The target was a response regulator from Alteromonadales.

Target sequence: MQEINKLKVLVADDSKPSKMLTIILLQSLGCEVSDADDGLEALKITSENTFDLIFLDECMPILKGSDVAEQLCIGEYNGINKDTPKISLTGLVGEDAVNNLYQKGITHHIEKPVTKEVLEHFLKSWREGTLIDHC

Starting minibinder sequence: SPNLTEAEREKLREKIELALETMAEIREEIEEQERLREAADDEEGREEIQRKIDTLRAELPAHQEAYEYLLSQ

Predicted complex (target, then binder):
């Protein structure tokens, strides 16, 4: 595991097993991970801390992941994560649903189940600047 | 790791236990879905259940990997 310049990431997910899995896989890839149990906590944390990447489970109650992304992208909550990439973690969804995520400020989506290989490829591509942003 | 505080060791143990519980719950859900598939009345219903089983089975390797990472700490 390389320890140079750890990425600081946020994971927001209301499912404890799903959130723990994502956290542990990201930690195994060398990330420094903060977590939130829901969209309101995610907004509070992002008003106080700057992140390199924000991972948002879409299907959170009351405030969906894409709603969080939308609020951050318009500069709410101190604006310190306005431009931080917002990655949606989604179940199987159609093209129209994915396009709606992008319109709300989600820059990338990862289909569940989340795996180390998918996350590793994503992080490598992000660091190399080869990811295609959809916003 | 010999550098972990006692509080950190306890949190690590809790994460290990949750990973084991989660994998057990996934395996139990697979078994329940297999029973429902066997009882299904039509092929469309069986195929839908099989897709759920396949999704559940695909989730296990990631949890196993997280568990192994936790054990290496």
């Amino acid at each position: 595991m390389q320890e140079i310049n750890k990425l600081k990431v946020l994971v927001a997910d209301d499912s404890k097993p799903s959130k723990m899995l994502t956290i542990i896989l990201l930690q195994s890839l060398g990330c420094e991970v903060s977590d939130a149990d829901d969209g309101l906590e995610a907004l509070k944390i992002t008003s106080e801390n700057t992140f390199d990447l924000i991972f948002l489970d879409e299907c959170m109650p009351i405030l969906k992941g894409s709603d969080v992304a939308e609020q951050l992208c318009i500069g709410e909550y101190n604006g310190i994560n306005k431009d931080t990439p917002k990655i949606s973690l989604t179940g199987l969804v159609g093209e129209d649903a994915v396009n709606n995520l992008y319109q709300k400020g989600i820059t990338h989506h990862i289909e569940k189940p989340v795996t180390k290989e998918v996350l590793e490829h994503f992080l490598k591509s992000w660091r190399e600047g080869t990811l295609i942003d959809h916003c | 790791s010999p550098n972990l505080t006692e509080a950190e060791r306890e949190k690590l143990r809790e994460k290990i236990e949750l990973a084991l519980e989660t994998m057990a719950e996934i395996r139990e859900e697979i078994e329940e879905q297999e029973r429902l598939r066997e009882a299904a009345d039509d092929e469309e219903g069986r195929e839908e259940i099989q897709r759920k089983i396949d999704t559940l089975r695909a989730e296990l390797p990631a949890h196993q990997e997280a568990y192994e990472y936790l054990l290496s700490q």

All structures were predicted, and every binding outcome was computed from the modelled interface rather than measured.

## Round 1: Position 59

The first edit put leucine in place of the binder's Glu59, a second-helix residue that rested against the target's Pro113. It was predicted to disfavor complex formation, and the starting design was kept. The variant could not be placed reliably on the target, so it was unclear why a nonpolar side chain did not suit a position beside a proline ring.

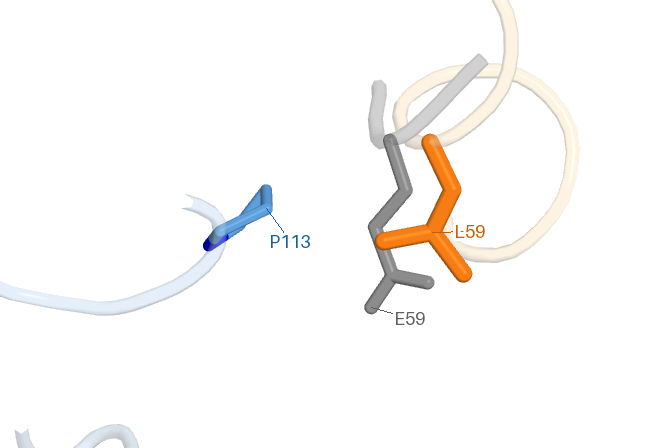
Leucine in place of Glu59 is shown near target Pro113, with the old side chain gray, the new one orange and the target residue blue. These views use one predicted model apiece and draw its polar contacts as dashes; the text follows the consensus of the predictions, so the two can differ.

## Round 2: Positions 66 and 69

The second helix received leucine in place of Ala66 and lysine in place of Tyr69. Both old residues touched target Ile24, and the tyrosine also reached target Gln27 and Ser28. Predicted affinity stood far below that of the best design so far. No dependable binding arrangement emerged. Crowding by leucine, loss of the aromatic ring, or both could have been responsible.

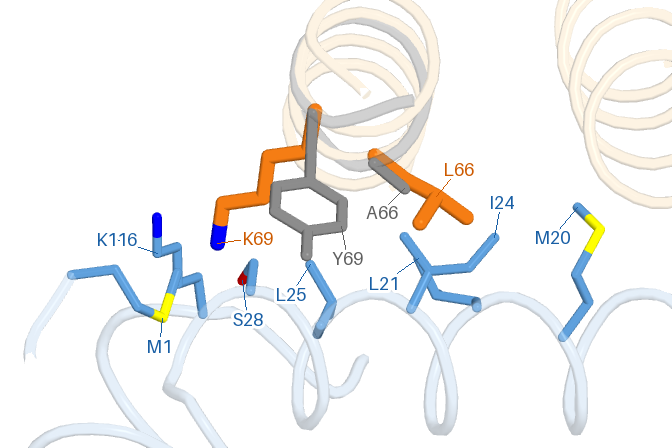
Leucine in place of Ala66 and lysine in place of Tyr69 are overlaid on the earlier pose near target Leu21, Ile24 and Ser28.

## Round 3: Positions 19 and 59

Lysine went in place of Ala19, which grazed target Met20 from the first helix, and aspartate in place of Glu59, beside target Pro113. Computed binding was much lower. The model found no convincing complex. Lysine may have brought a charge too near the methionine, or the shorter aspartate may have fallen short of the proline.

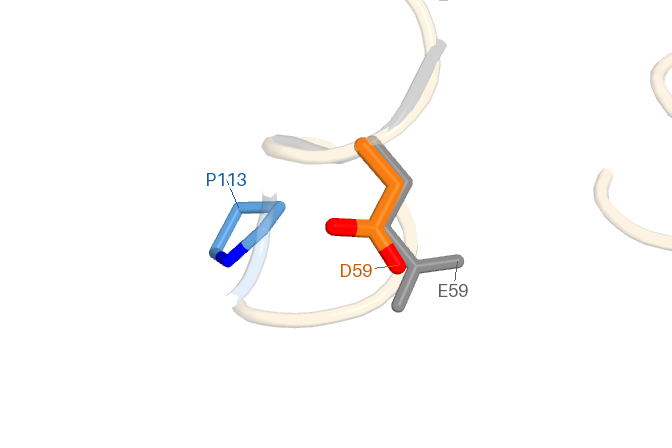
Aspartate in place of Glu59 is overlaid on the earlier pose near target Pro113.

## Round 4: Position 66

Glutamate was tried in place of Ala66, whose methyl group lay against target Ile24. This was predicted to give a far looser binder than the best design so far. Although the new contacts were uncertain, the result suggested that this hydrophobic site had little tolerance for a larger, charged side chain.

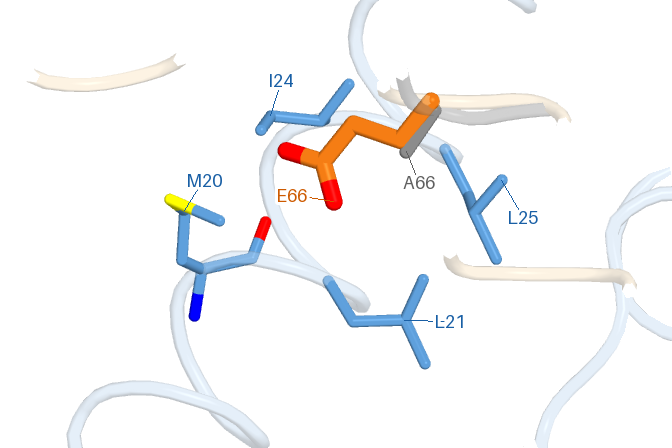
Glutamate in place of Ala66 is overlaid on the earlier pose near target Met20, Leu21, Ile24 and Leu25.

## Round 5: Position 18

The first helix received aspartate in place of Leu18, which contacted target Lys16 and Met20. By prediction, the variant may well have bound less tightly than the best design so far, still the starting sequence. It had no well-defined placement. Aspartate can pair with lysine, but any such attraction apparently did not make up for losing leucine's nonpolar surface.

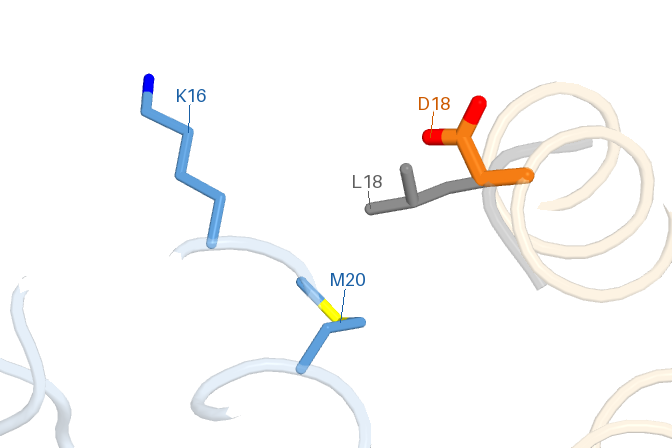
Aspartate in place of Leu18 is shown with target Lys16 and Met20.

## Round 6: Positions 55 and 65

Serine went in place of Thr55, which had no consistent target contact, and aspartate in place of Glu65, which sat near the similarly charged target Glu117. Together these second-helix edits were predicted to favor complex formation, and both were carried forward.

Asp65 now lay against target Lys116 while remaining near the target's Glu117. Ser55 made no lasting contact, and the binder's Leu18 lost touch with target Lys16 and Met20. The shorter acid may have sat more favorably between the two target charges, though neither edit was tested alone.

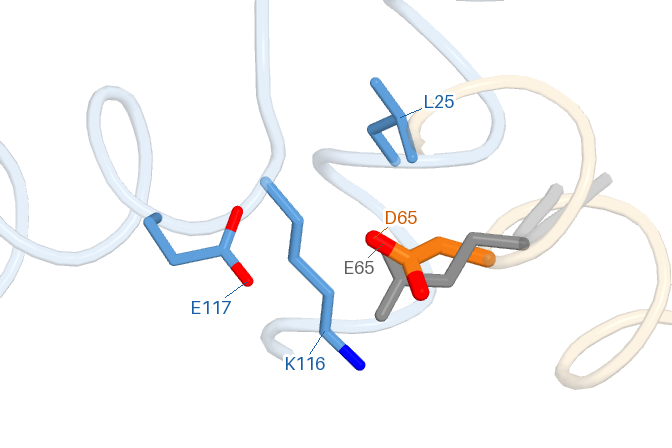
Aspartate in place of Glu65 is shown with target Leu25, Lys116 and Glu117.

## Round 7: Positions 8, 62 and 63

The edits were glutamine in place of Glu8, serine in place of Ala62 and phenylalanine in place of His63. Glu8 lay outside the interface, while the other two met target Leu21 from the second helix. Predicted affinity stood above that of the best design so far, and all three edits were kept.

Ser62 retained its contact and added a hydrogen bond to the backbone of target Val114. Phe63 spread across target Pro17, Met20 and Leu21. The binder's Leu18 now engaged target Lys16, Pro17 and Met20, although Asp65 left target Lys116. A nonpolar ring on a hydrophobic patch and a new hydrogen bond were both plausible sources of the gain.

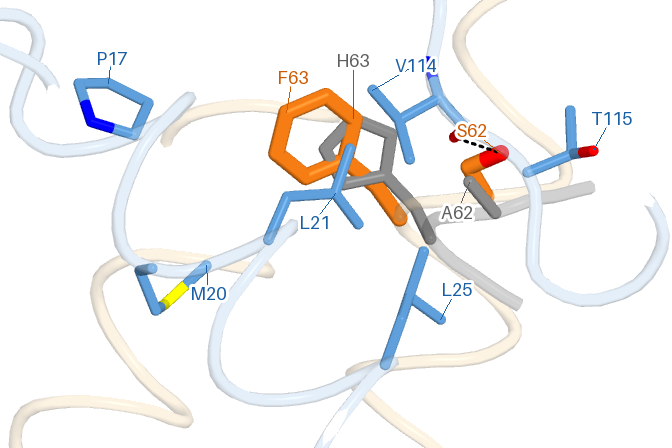
Serine in place of Ala62 and phenylalanine in place of His63 are shown with target Pro17, Met20, Leu21 and Val114.

## Round 8: Position 69

Serine was put in place of Tyr69, which covered target Ile24, Gln27 and Ser28. Modelled binding was much lower. No trustworthy complex was obtained. Serine keeps a hydroxyl group but lacks the ring, so the tyrosine's reach and broad surface were probably what mattered.

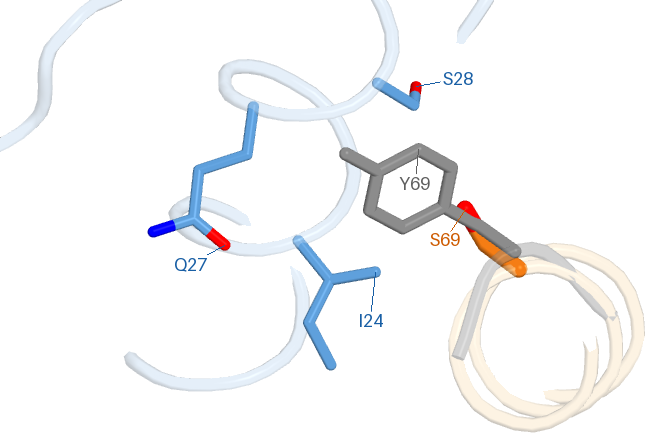
Serine in place of Tyr69 is shown with target Ile24, Gln27 and Ser28.

## Round 9: Positions 15, 19, 22 and 63

This variant had tyrosine in place of Lys15, leucine in place of Ala19, glutamate in place of Thr22 and methionine in place of Phe63. Lys15 had skimmed target Met20 and Ile24, and Ala19 just the methionine. Thr22 had touched target Pro17, part of the patch under Phe63.

The edits were predicted to make a far looser binder. With the arrangement unresolved, no single cause could be assigned, though the lost ring and a new charge beside the proline were candidates.

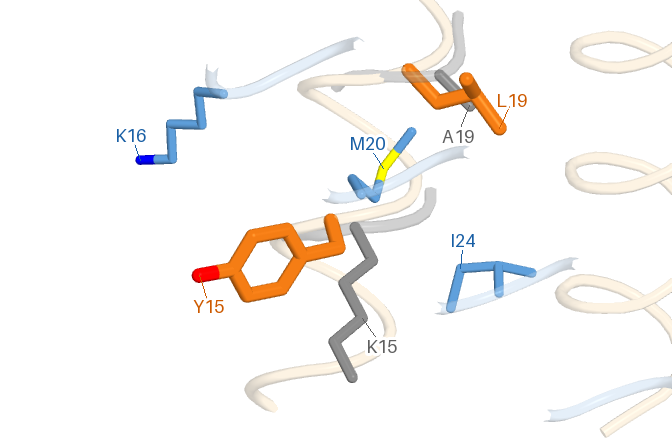
Tyrosine in place of Lys15 and leucine in place of Ala19 are overlaid on the earlier pose near target Lys16, Met20 and Ile24.

## Round 10: Positions 59, 63 and 66

Lysine went in place of Glu59, arginine in place of Phe63 and valine in place of Ala66. On the target, the old residues had touched Pro113, the patch around Leu21, and Ile24, respectively. The prediction suggested that this variant bound far less tightly than the best design so far. Its contacts could not be established. Burying arginine on a nonpolar patch would be costly, but the charge reversal or the branched valine could also have contributed.

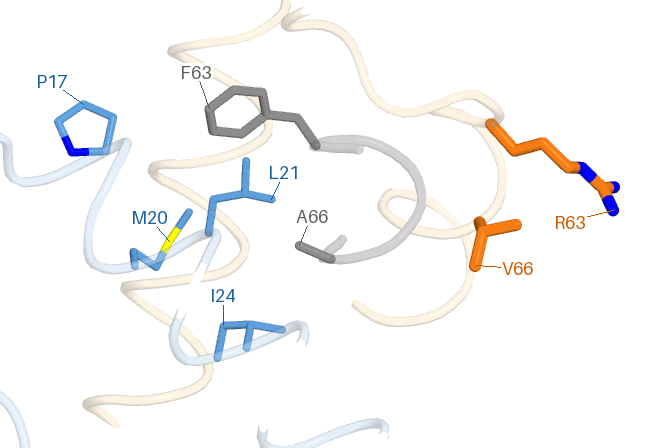
Valine in place of Ala66 and arginine in place of Phe63 are overlaid on the earlier pose near target Pro17, Met20, Leu21 and Ile24.

## Round 11: Positions 19, 59 and 62

The binder received leucine in place of Ala19, at the edge of target Met20, and aspartate in place of Glu59, against target Pro113. It also took alanine in place of Ser62, the hydrogen-bond partner of target Val114. The combination was predicted to disfavor complex formation.

Leu19 settled against target Met20 and Ile24, but Asp59 scarcely reached the proline, and Ala62 touched target Leu21 without making the hydrogen bond. The binder's Leu18 also lost target Pro17, and Phe63 lost target Met20. These losses apparently outweighed the added packing.

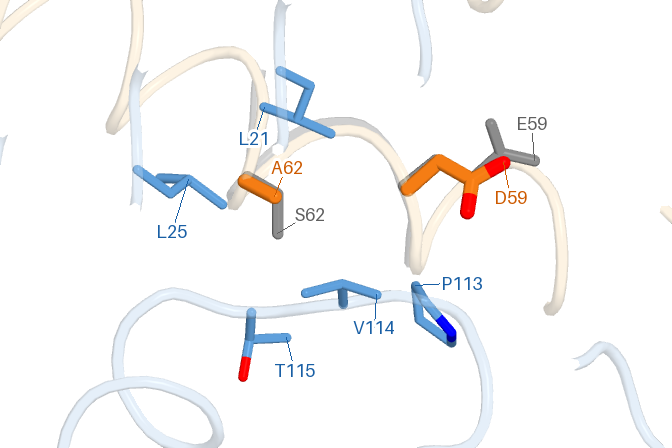
Alanine in place of Ser62 and aspartate in place of Glu59 are shown with target Leu21, Pro113 and Val114.

## Round 12: Positions 7, 42, 62 and 63

Outside the interface, proline went in place of Ala7 and serine in place of the loop residue Asp42. Within it, alanine went in place of Ser62 and tyrosine in place of Phe63, both neighbors of target Leu21. Predicted affinity stood about level with that of the best design so far, and the edits were not kept.

The hydrogen bond to target Val114 disappeared. Tyr63, however, still covered target Pro17, Met20 and Leu21, and it hydrogen-bonded to that proline's backbone. One polar contact may have compensated for the other.

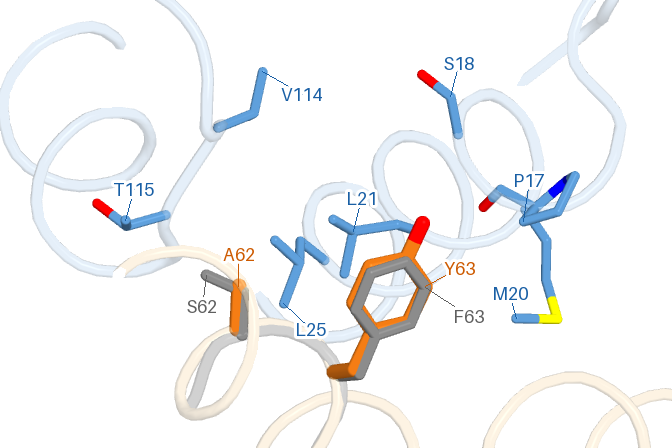
Tyrosine in place of Phe63 and alanine in place of Ser62 are shown with target Pro17, Met20, Leu21 and Val114.

## Round 13: Positions 15, 55, 62 and 63

Arginine in place of Lys15, which brushed target Met20 and Ile24, accompanied three reversions: threonine in place of the noncontacting Ser55, and, beside target Leu21, alanine in place of Ser62 and histidine in place of Phe63. Computed binding was lower.

Arg15 made fuller contact with both target neighbors, and Thr55 stayed off the interface. The hydrogen bond to target Val114 was gone, however, and His63 reached only target Leu21. This supported the idea that Ser62 and Phe63 were a useful pair.

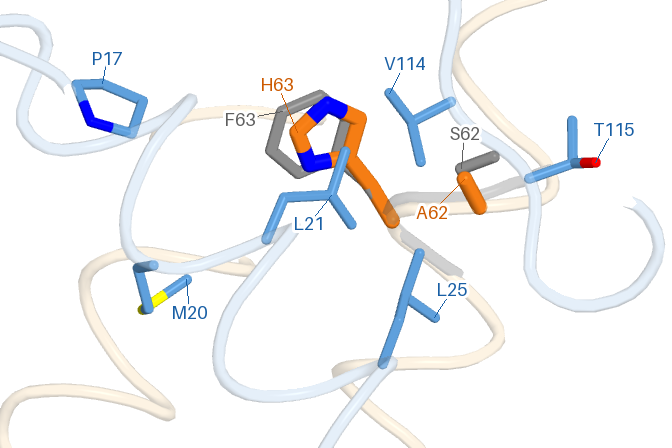
Alanine in place of Ser62 and histidine in place of Phe63 are shown with target Pro17, Met20, Leu21 and Val114.

## Round 14: Position 58

Isoleucine was put in place of Ala58, which only just reached target Pro113 from the second helix. The edit was predicted to make a far tighter binder than the best design so far, and it was carried forward. Ile58 packed against the proline ring, probably burying nonpolar surface that alanine had left open. Because the edit came alone, the gain could be assigned to it.

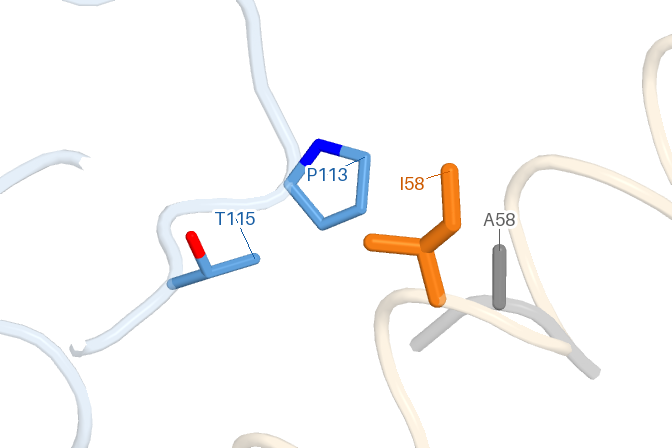
Isoleucine in place of Ala58 is shown with target Pro113 and Thr115.

## Round 15: Positions 18, 19, 59 and 63

The edits were phenylalanine in place of Leu18, glycine in place of Ala19, isoleucine in place of Glu59 and aspartate in place of Phe63. Glu59 had adjoined target Pro113, while the others lay around target Met20. As modelled, the variant may well have bound far less tightly than the best design so far. It adopted no reliable pose. Aspartate on a hydrophobic patch and glycine in a helix were both plausible liabilities, but their effects could not be separated from the rest.

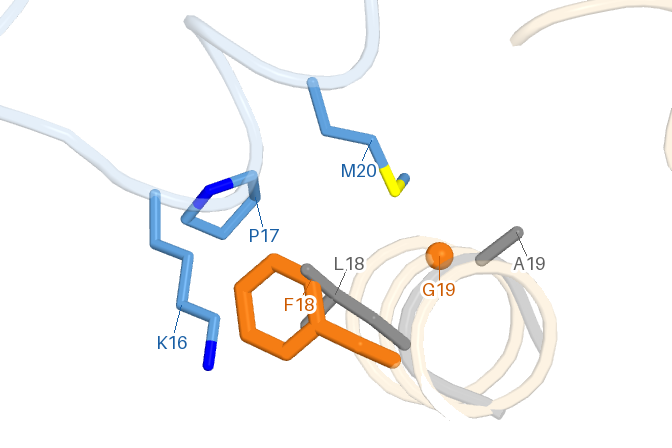
Phenylalanine in place of Leu18 and glycine in place of Ala19 are overlaid on the earlier pose near target Lys16, Pro17 and Met20.

## Round 16: Positions 18 and 63

Phenylalanine in place of Leu18 and leucine in place of Phe63 exchanged two side chains that shared target Pro17 and Met20. The exchange was predicted to strongly disfavor complex formation.

Phe18 touched target Pro17, Met20, Leu21 and Ile24, while Leu63 kept only target Leu21. The binder's Lys15 gained packing with target Ile24 and a hydrogen bond to target Gln27, and Asp65 regained target Lys116. With these gains, the contacts did not readily explain so large a decline. The ring may have fitted the patch better from position 63.

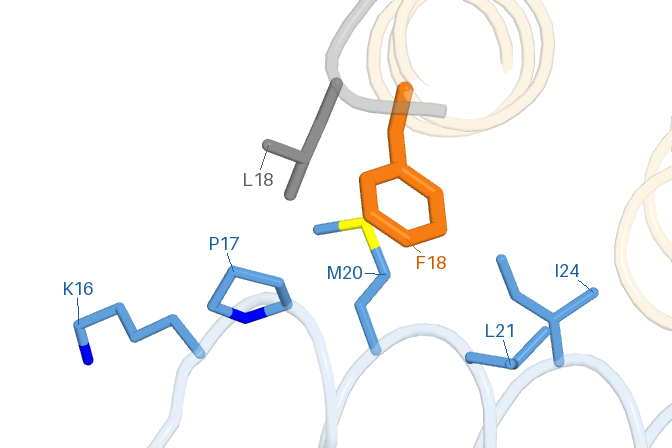
Phenylalanine in place of Leu18 is shown with target Lys16, Pro17, Met20, Leu21 and Ile24.

## Round 17: Position 38

Alanine went in place of Glu38, a first-helix residue with no persistent target contact. Predicted binding held about steady, and the edit was not retained. Ala38 likewise stayed clear of the target, which probably explained why removing the charge mattered little.

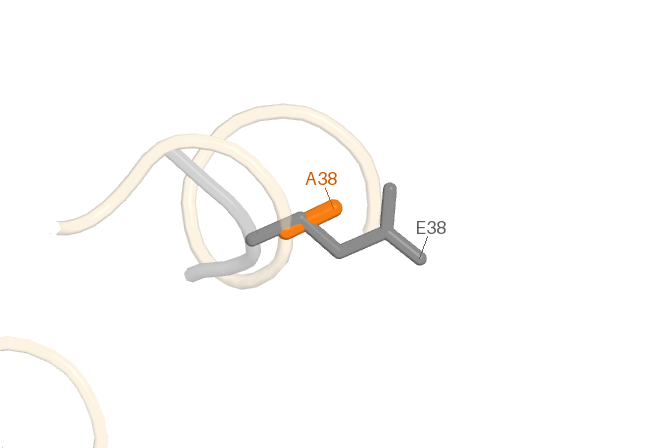
Alanine in place of Glu38 is shown with no target residue close enough to draw.

## Round 18: Positions 10, 15, 28 and 61

This variant carried alanine in place of Glu10, tyrosine in place of Lys15, arginine in place of Glu28 and aspartate in place of Pro61. Only Lys15 had a regular target partner, Met20. Predicted affinity stood above that of the best design so far, and all four edits were kept.

Tyr15 lay across target Met20 and Ile24, while the other new residues made no stable target contact. Its ring may have covered those nonpolar side chains better, and removing proline may have steadied the second helix, but neither effect was isolated. Tyr15 had also appeared in round 9, a reminder that a group's outcome need not describe each member.

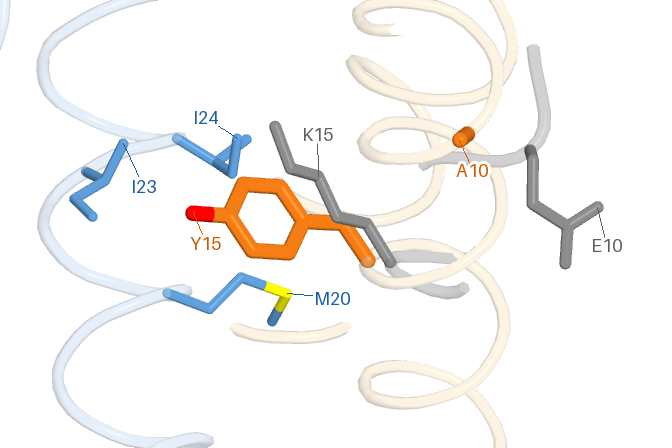
Tyrosine in place of Lys15 and alanine in place of Glu10 are shown with target Met20, Ile23 and Ile24.

## Round 19: Positions 15, 18, 63 and 69

Histidine went in place of Tyr15, lysine in place of Leu18, tyrosine in place of Phe63 and phenylalanine in place of Tyr69. The first three old residues shared target Met20, and Tyr69 spanned target Ile24, Gln27 and Ser28. The edits were predicted to make a far looser binder.

His15 and Lys18 touched only target Met20. Tyr63 hydrogen-bonded to the backbone of target Pro17 but left the methionine, Phe69 lost target Ile24, and the binder's Thr22 lost target Pro17. Since Tyr63 had been tolerated in round 12, the broader loss of hydrophobic packing seemed the likelier cause.

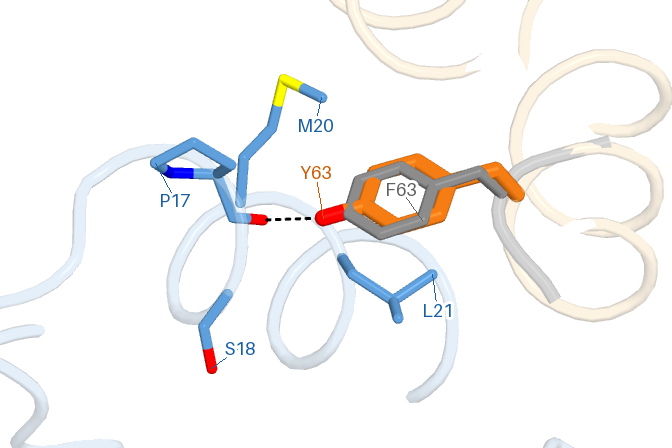
Tyrosine in place of Phe63 is shown with target Pro17, Ser18, Met20 and Leu21.

## The final design

The best design came from round 18 and combined the edits of rounds 6, 7, 14 and 18. Its interface was modelled with confidence, and its predicted binding was far stronger than that of the starting design.

Final sequence: SPNLTEAQRAKLREYIELALETMAEIRREIEEQERLREAADDEEGREEIQRKIDSLRIELDSFQDAYEYLLSQ

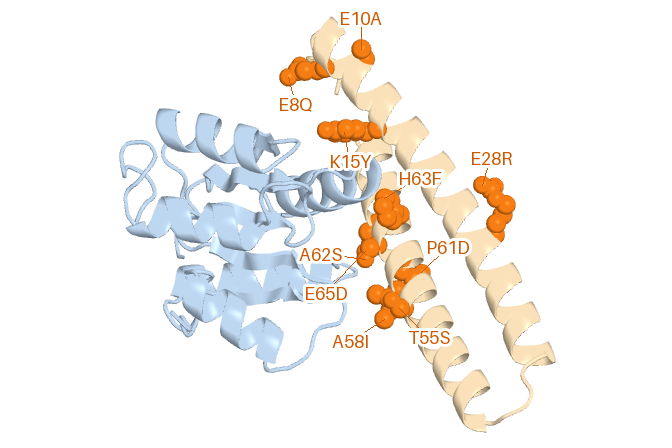
The final complex is shown with the target pale blue, the binder pale orange and the side chains that differ from the start as orange spheres.

The predictions favored nonpolar coverage of the target helix bearing Pro17, Met20, Leu21 and Ile24. The binder supplied this with leucine at 18, phenylalanine or possibly tyrosine at 63, a small alanine at 66 and tyrosine at 69, supported by Tyr15, Thr22 and Leu70. Against the target loop, they favored isoleucine at 58 and glutamate at 59 beside target Pro113, with serine at 62 hydrogen-bonding to the backbone of target Val114. Aspartate at 65 was kept, although its separate contribution was unknown.

Single edits argued against an acidic side chain at binder position 18 or 66, a small one at 69, and leucine at 59. Grouped edits argued, less directly, against shortening Glu59 or putting histidine or a nonaromatic residue at 63. Added hydrophobic bulk was predicted to help only at suitable positions, most clearly at 58, where alanine had hardly reached the target.